A tyrosine on a loop between two short helical stretches marked the site on AraG, a bacterial ATP-binding protein of arabinose import, against which this nanobody was modelled. Nearby lay several aliphatic side chains and a loop with three consecutive phenylalanines. All structures were computed, and each change in binding reflects a prediction about the variant's interface, not a measurement.

Target: MNNSQFNTRRSILYVDGVTVDFDGFKALNGLSFIAVPNTIQAIVGPNGAGKTTFMDVVTGRTRPTQGRVIFKESIDLSRYDETAIVGLGIARKFQRPSIFPEHDVLKNLELAVFKRKDILNSFFFRKKNLNNKLLGDVANKIGLGSVINEKAGSLSHGQKQWLEIGMLLAQECEVLMLDEPVAGMTDEETKKTSSLLRDISKERTLIVIEHDIDFVDSLKCPVTVLNEGSVLAVGSMKELKKNKSVIDVYLGR

Starting nanobody: EVQLVESGGGLVQTGGSLRLSCTASGSILDFFVMGWYRQVPGTQYELVAGITVVDEINYEDSVKGRFTISRDNAKNTLYLQMNSLKPEDTGMYYCAGKDARSHEESWGQGTQVTVSS

A model of the two together, with the target as the first chain:
């Protein structure tokens, strides 16, 4: 039996039968999900399907009522609070950009590095000088190299989204949770973002929450459809577009 | 509370090796980050090496390539392998950990490392 896929295929994130019960309302109901290292996984579904609660559970903002979330095959995330989980390398981009508009692009990238480093370094690790070449490389990768000295507040909406993605890259987190990363983007910006995420996934694990079906299809990745806190279907976006249950509940006509 | 106990220090000549151990009275998984610090009398504490519960590692520049931090979750023990020791490495070595829930720190009482020239 070939064990190479066992060793390389083992999940980086394993959500196992997670239920989140808010006083009788099950926001998640026995949800299971697996992310494989250096891939993109997309999660879609109607409003109220549990997408936000799923992200809250993984990042430690909400504890599961039942089930478990395992990181890197052995680490039960329920042992750790939201701050510690960022320190362990799981970062989340929220739907609204969380940038520092009064600082330029370079400074925003620096501050992102210090945010995670401060969690780890506040007592045990010495603060180190940053390599501006490294941050310049991040800026170039996200398409902001030519505006690296511009105020973040002057960036377009799409550029602000790319900056926030760059801030996650600068933190060197292994798992990036992206909440609607193409919201409010033009078709051109959406296409550039698809290319960027596919490139990032060569070295990081991406979990993308979205409702833009064409964007999700362009990621060419496994897709999980949530409905009423549970997994309704899993497959490629092409397969899911033909799935009657998914059409009836989410996609419509 | 989880207690940390260091061992393995001693007197060694320049170029020699020592392996420090830090044994916890409970699970080291309760710490999301652990590390080794050292103090030469009359100086401030210096981080030597740190390791997270997911094995992300950081070393002080002067020990890179000579020291190796590791941990064994089953034995609840943190290690520091010190090779090519120099007189500058002389000091009291402490194990420390930051609790994953309270973020409070636990420190051991230290083990002396002395490197003769």

Numbering runs sequentially along each chain, not by an antibody scheme. At the start, the binder's CDR1 set Phe32 against that tyrosine, Tyr80, and against target Ala84, Leu88, Ile119 and Leu120. CDR2 reached target Phe71 and Ile75, CDR3 lay by Asp81, and the framework met the Phe123–Phe125 loop. Each round was built on and compared with the reference, the best design up to that point.

Round 1 made N58Y in CDR2, and the modelled interaction got weaker. Asn58 had rested against target Phe125. The tyrosine variant could not be placed with confidence, so its contacts offered no explanation, and the starting design remained the reference.

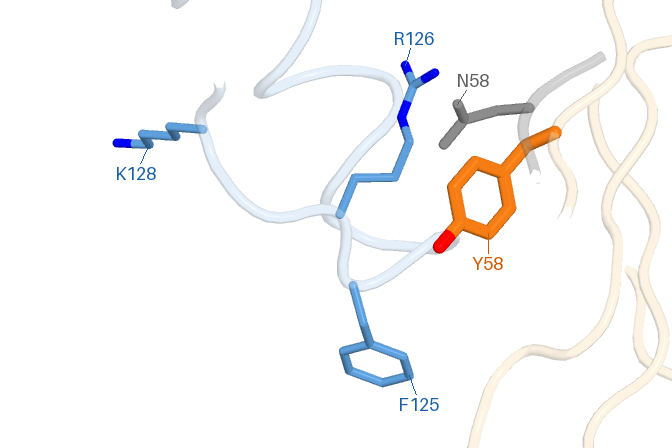
N58Y near target Phe125, Arg126 and Lys128, with the old side chain gray, the new one orange and target residues blue. Dashes in these pictures mark polar contacts in a single prediction; the text goes by what most predictions agree on, which may be fewer bonds.

Round 2 tried V53A, also in CDR2, and the variant was expected to be a stronger binder. Valine had touched target Ile75, Tyr80 and Leu88, whereas alanine kept only Tyr80. Lost contacts do not readily explain a gain, though the branched valine may have crowded this hydrophobic patch. V53A was carried forward.

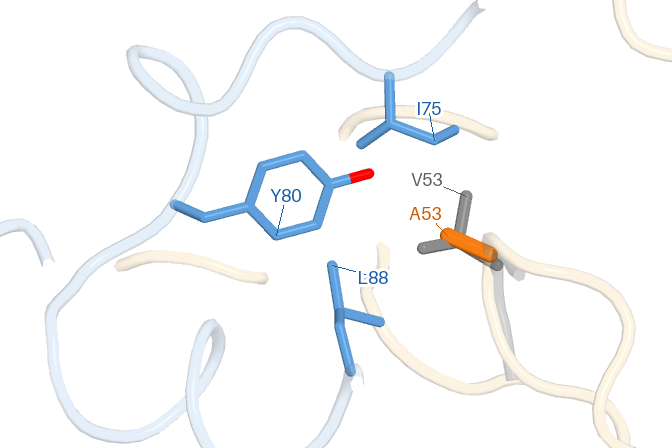
V53A with target Ile75, Tyr80 and Leu88.

With S27D/F31P in CDR1, round 3 made the modelled interaction much weaker. Ser27 had only grazed target Arg79, as Phe31 had Tyr80, and no reliable pose emerged for the variant. Proline may have distorted the loop next to binder Phe32, but the two substitutions were not separated. Both were dropped.

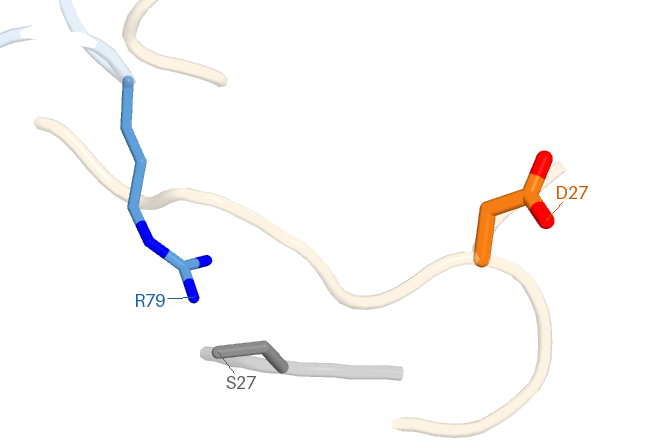
S27D near target Arg79, with the variant laid onto the earlier design's pose.

Round 4 put E56P/I57P into CDR2, giving what was expected to be a far weaker binder. Glu56 had formed a salt bridge with target Arg116 and leaned on Phe124, which Ile57 just brushed. The variant's placement was uncertain. Proline cannot supply that charge pair, and two in succession would probably strain the backbone. The reference stood.

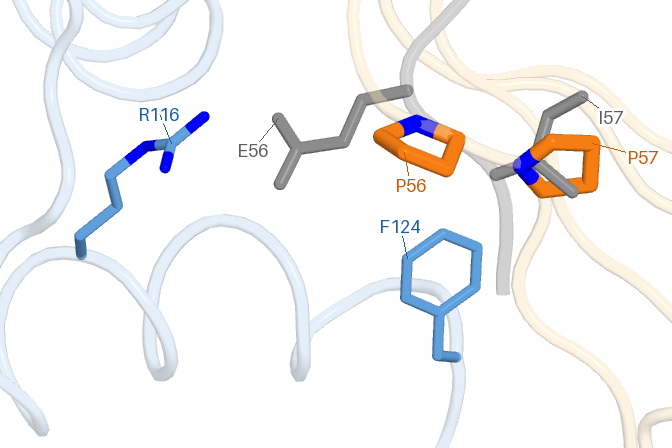
E56P/I57P with target Arg116 and Phe124.

In round 5, G35P/K98R changed CDR1 and CDR3 together, and the modelled interaction weakened. Lys98 had lain against target Phe123, with Gly35 at the edge of contact. Arg98 instead hydrogen-bonded to the backbone of target Leu120, and Pro35 had no consistent partner. Binder Tyr37 lost its hold on target Ser122 and Phe123, and Ala53 left Tyr80. Either substitution could have caused this, and neither was kept.

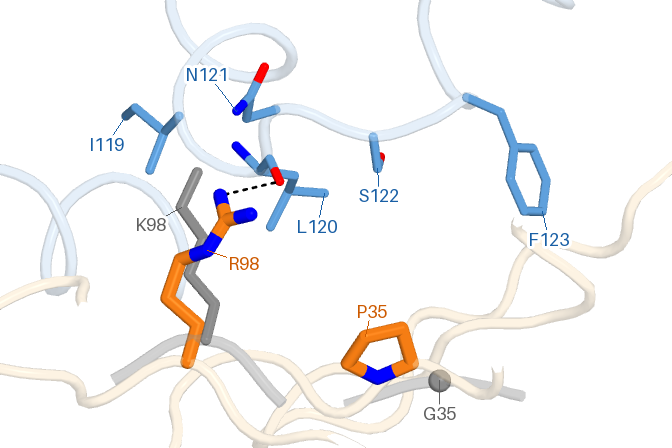
G35P/K98R beside the target stretch from Ile119 to Phe123.

Round 6 paired substitutions in CDR2 and CDR3, I57T/A100G, and the result was expected to be a stronger binder. Position 57 went from a marginal contact with target Phe124 to no steady one. Gly100 gave up alanine's packing on target Tyr80 but kept the main-chain hydrogen bond with Asp81. Binder Phe32 gained target Leu88, and binder Arg101 settled against Tyr80 while losing its bond to the Arg79 backbone. Ala53 also lost contact with Tyr80. Removing the methyl group may have let CDR3 fit differently around the tyrosine, although the gain belonged to the pair, which entered the reference together.

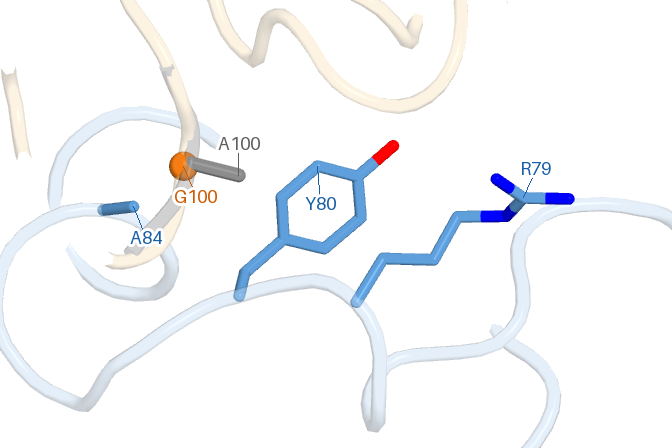
A100G with target Arg79, Tyr80 and Ala84.

Round 7 introduced K98W/R101Y in CDR3, and the modelled interaction got much weaker. Lys98 had scarcely reached target Ser122, while tryptophan packed against Phe123. Arg101 had engaged target Ser78, Arg79 and Tyr80, whereas tyrosine lay against Arg63 and Asp81 and made a main-chain bond with Arg79. Binder Phe32 traded target Leu88 and Ile119 for Phe123, and Leu29 lost Arg79, suggesting that the added bulk disturbed CDR1. The pair was discarded.

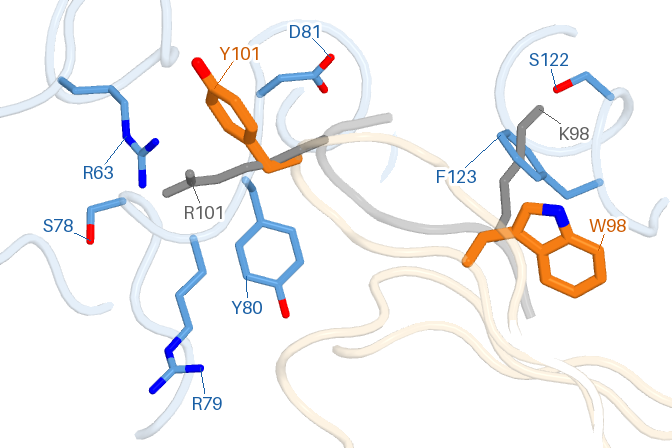
K98W/R101Y with target Arg63, Ser78 to Asp81, Ser122 and Phe123.

After G50R in CDR2, in round 8, the modelled interaction got stronger. Glycine had made only a glancing contact with target Phe124. Arginine packed against Leu120 and hydrogen-bonded to Asn121, so its long aliphatic stem and polar tip appeared to suit this mixed surface. Elsewhere, binder Glu60 gained a salt bridge with target Lys127, Tyr37 packed against Ser122 and Val54 against Ile75, while Leu47 left Phe124. This variant became the reference.

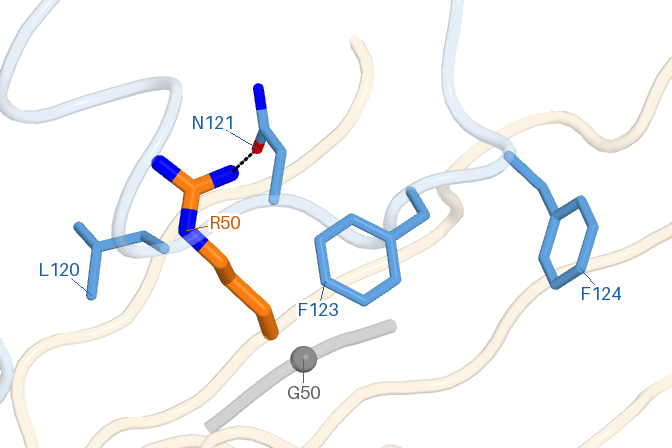
G50R with target Leu120, Asn121, Phe123 and Phe124.

Round 9 reversed a CDR3 charge with K98E, which was expected to give a weaker binder. In this reference, Lys98 donated hydrogen bonds to the backbone of target Ile119 and Asn121. Glutamate, shorter and unable to donate to carbonyl oxygens, hardly reached Ile119, which plausibly explained the decline. The salt bridge from binder Glu60 to target Lys127 also disappeared. Lysine stayed.

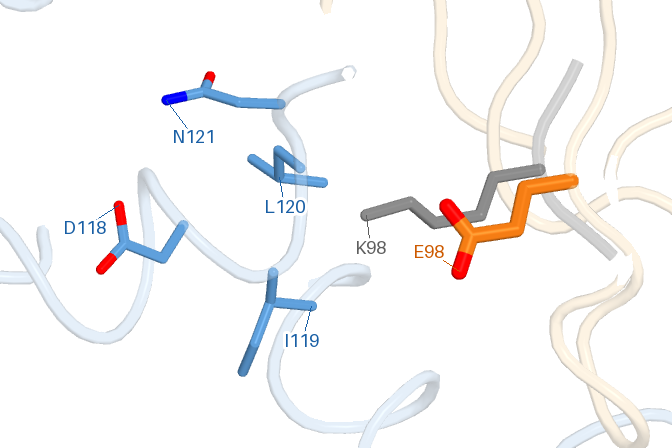
K98E with target Asp118, Ile119, Leu120 and Asn121.

E105W, in CDR3, weakened the modelled interaction in round 10. Glu105 had hydrogen-bonded to target Ser122 and the Phe123 backbone while packing against both residues. Tryptophan touched Asn121 and Ser122 without those bonds, and binder Tyr37 and Lys98 each lost a bond to the same loop. Despite its phenylalanines, the loop seemed to need a polar partner here, and glutamate was retained.

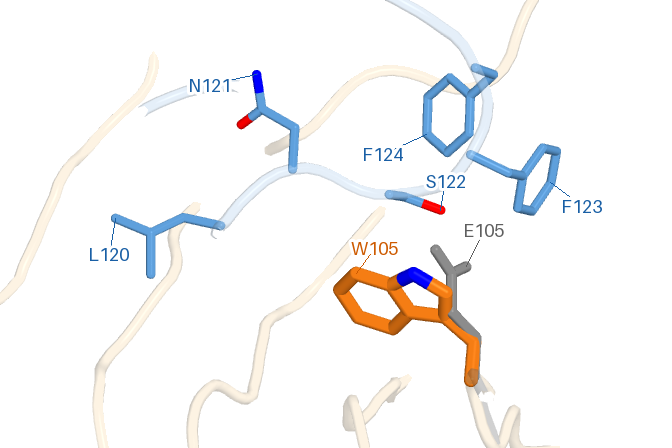
E105W beside the target stretch from Leu120 to Phe124.

Round 11 made F31L in CDR1 and left the modelled interaction about the same. Phe31 had been at the fringe of target Tyr80, and leucine found no regular contact, so the ring appeared dispensable. That pointed to proline or S27D, more than loss of the ring, as the trouble in round 3. The reference was unchanged.

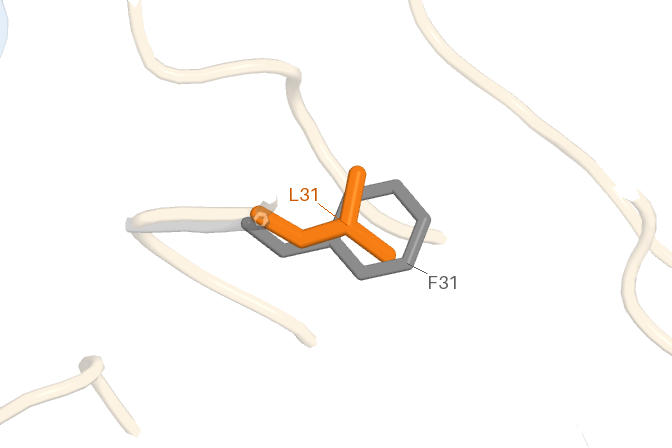
F31L, with no target residue close enough to be drawn.

The G100D variant of round 12 was expected to be a much weaker binder. Aspartate pressed against target Tyr80, but the main-chain bond from this CDR3 position to Asp81 vanished, as did binder Arg101's bonds to the Ser78 and Arg79 backbone. Alanine and glycine had both allowed the Asp81 bond, so a larger, negative side chain near that acidic residue probably displaced the loop. Glycine was kept.

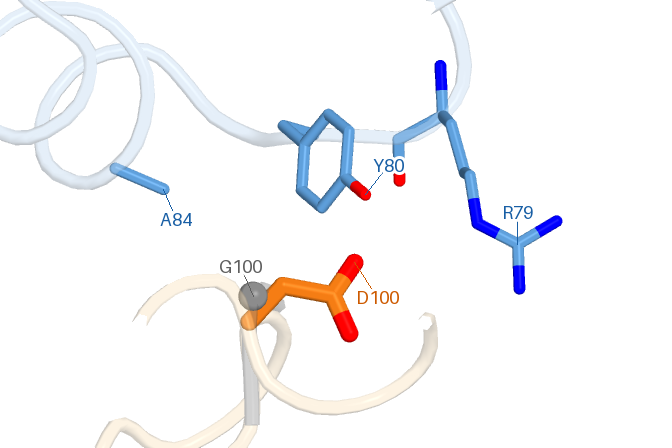
G100D with target Arg79, Tyr80 and Ala84.

Round 13 tested R101Y alone, and the modelled interaction was essentially unchanged. Arginine had bonded to the backbone of target Ser78 and Arg79 but sat near the like charge of Arg63. Tyrosine hydrogen-bonded to Arg63 and lay along Arg79, Tyr80 and Asp81, apparently an even trade, and was not adopted. This made K98W the likelier cause in round 7, although the reference had since acquired G50R.

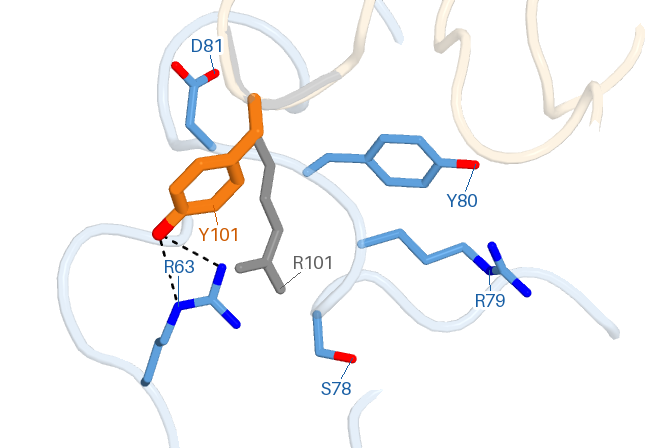
R101Y with target Arg63 and Ser78 to Asp81.

In round 14, R101Q was expected to bind about as well as the reference. Glutamine preserved the bonds to the target's Ser78 and Arg79 backbone and replaced the like-charge pairing with a hydrogen bond to Arg63. The contacts did not explain why this brought no gain, unless the repulsion had cost little. Arg101 remained.

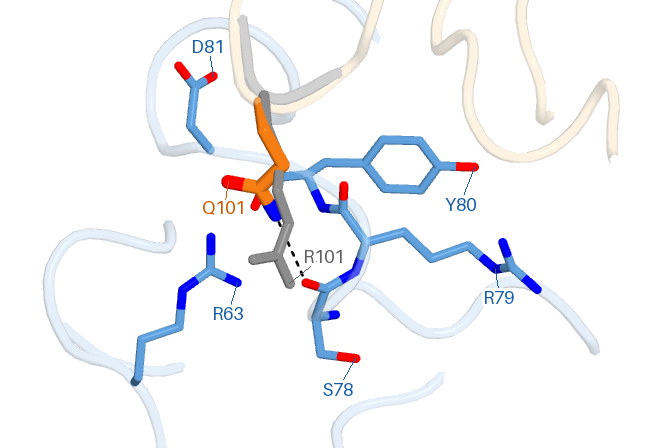
R101Q with target Arg63 and Ser78 to Asp81.

Round 15 placed F32R in CDR1, and the modelled interaction became far weaker. The phenyl ring had nestled among target Tyr80, Ala84, Leu88 and Ile119. Arginine still touched Tyr80 and Ala84 and bonded to the Ile119 backbone, but it lost the packing against Leu88 and Ile119. The pose shifted, separating binder Leu29 from target Arg79 and Val33 from Leu120. A charge was probably ill suited to this hydrophobic patch, and the substitution was dropped.

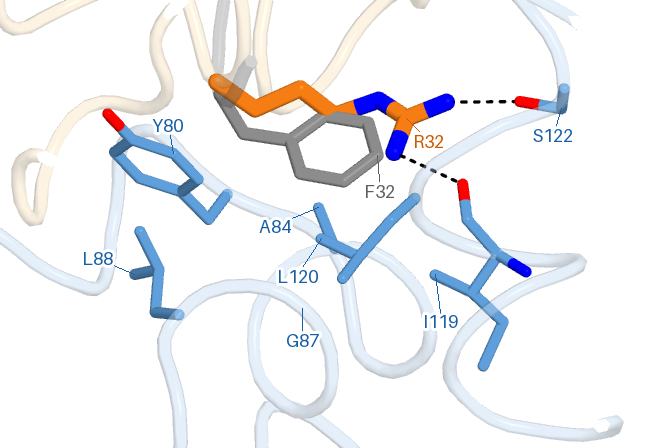
F32R with target Tyr80, Ala84, Leu88, Ile119 and Leu120.

The best design overall was the reference from round 8, carrying G50R/V53A/I57T/A100G. It was expected to be a much stronger binder than the starting nanobody, and its interface was predicted with confidence.

Final nanobody: EVQLVESGGGLVQTGGSLRLSCTASGSILDFFVMGWYRQVPGTQYELVARITAVDETNYEDSVKGRFTISRDNAKNTLYLQMNSLKPEDTGMYYCAGKDGRSHEESWGQGTQVTVSS

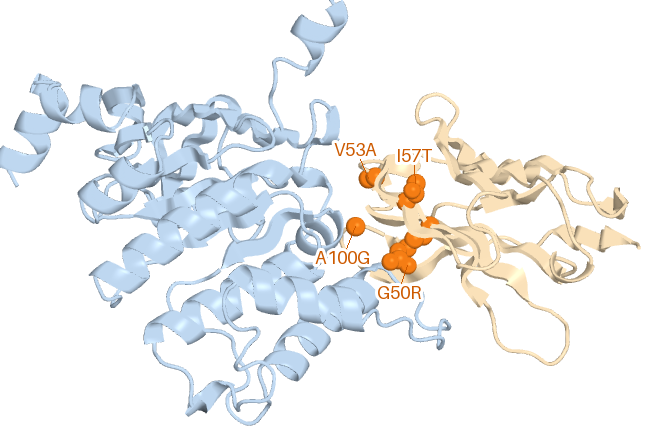
The final complex, with the target pale blue, the binder pale orange and side chains that differ from the start as orange spheres.

Taken together, the predictions favored a binder that met the target's Tyr80 patch with a hydrophobic ring at position 32 and the flanking loops with hydrogen bonds. Along target Ile119 to Phe123, that meant arginine at binder position 50, a lysine donor at 98 and a glutamate acceptor at 105, supported by framework Tyr37. Small residues were preferred near Tyr80: alanine at 53, and glycine at 100, which arrived together with Thr57. Position 31 tolerated leucine, and 101 accepted tyrosine or glutamine. The predictions argued against arginine at 32, acidic residues at 98 or 100, large aromatics at 58 or 105 and probably at 98, and the proline-containing pairs tried in CDR1 and CDR2.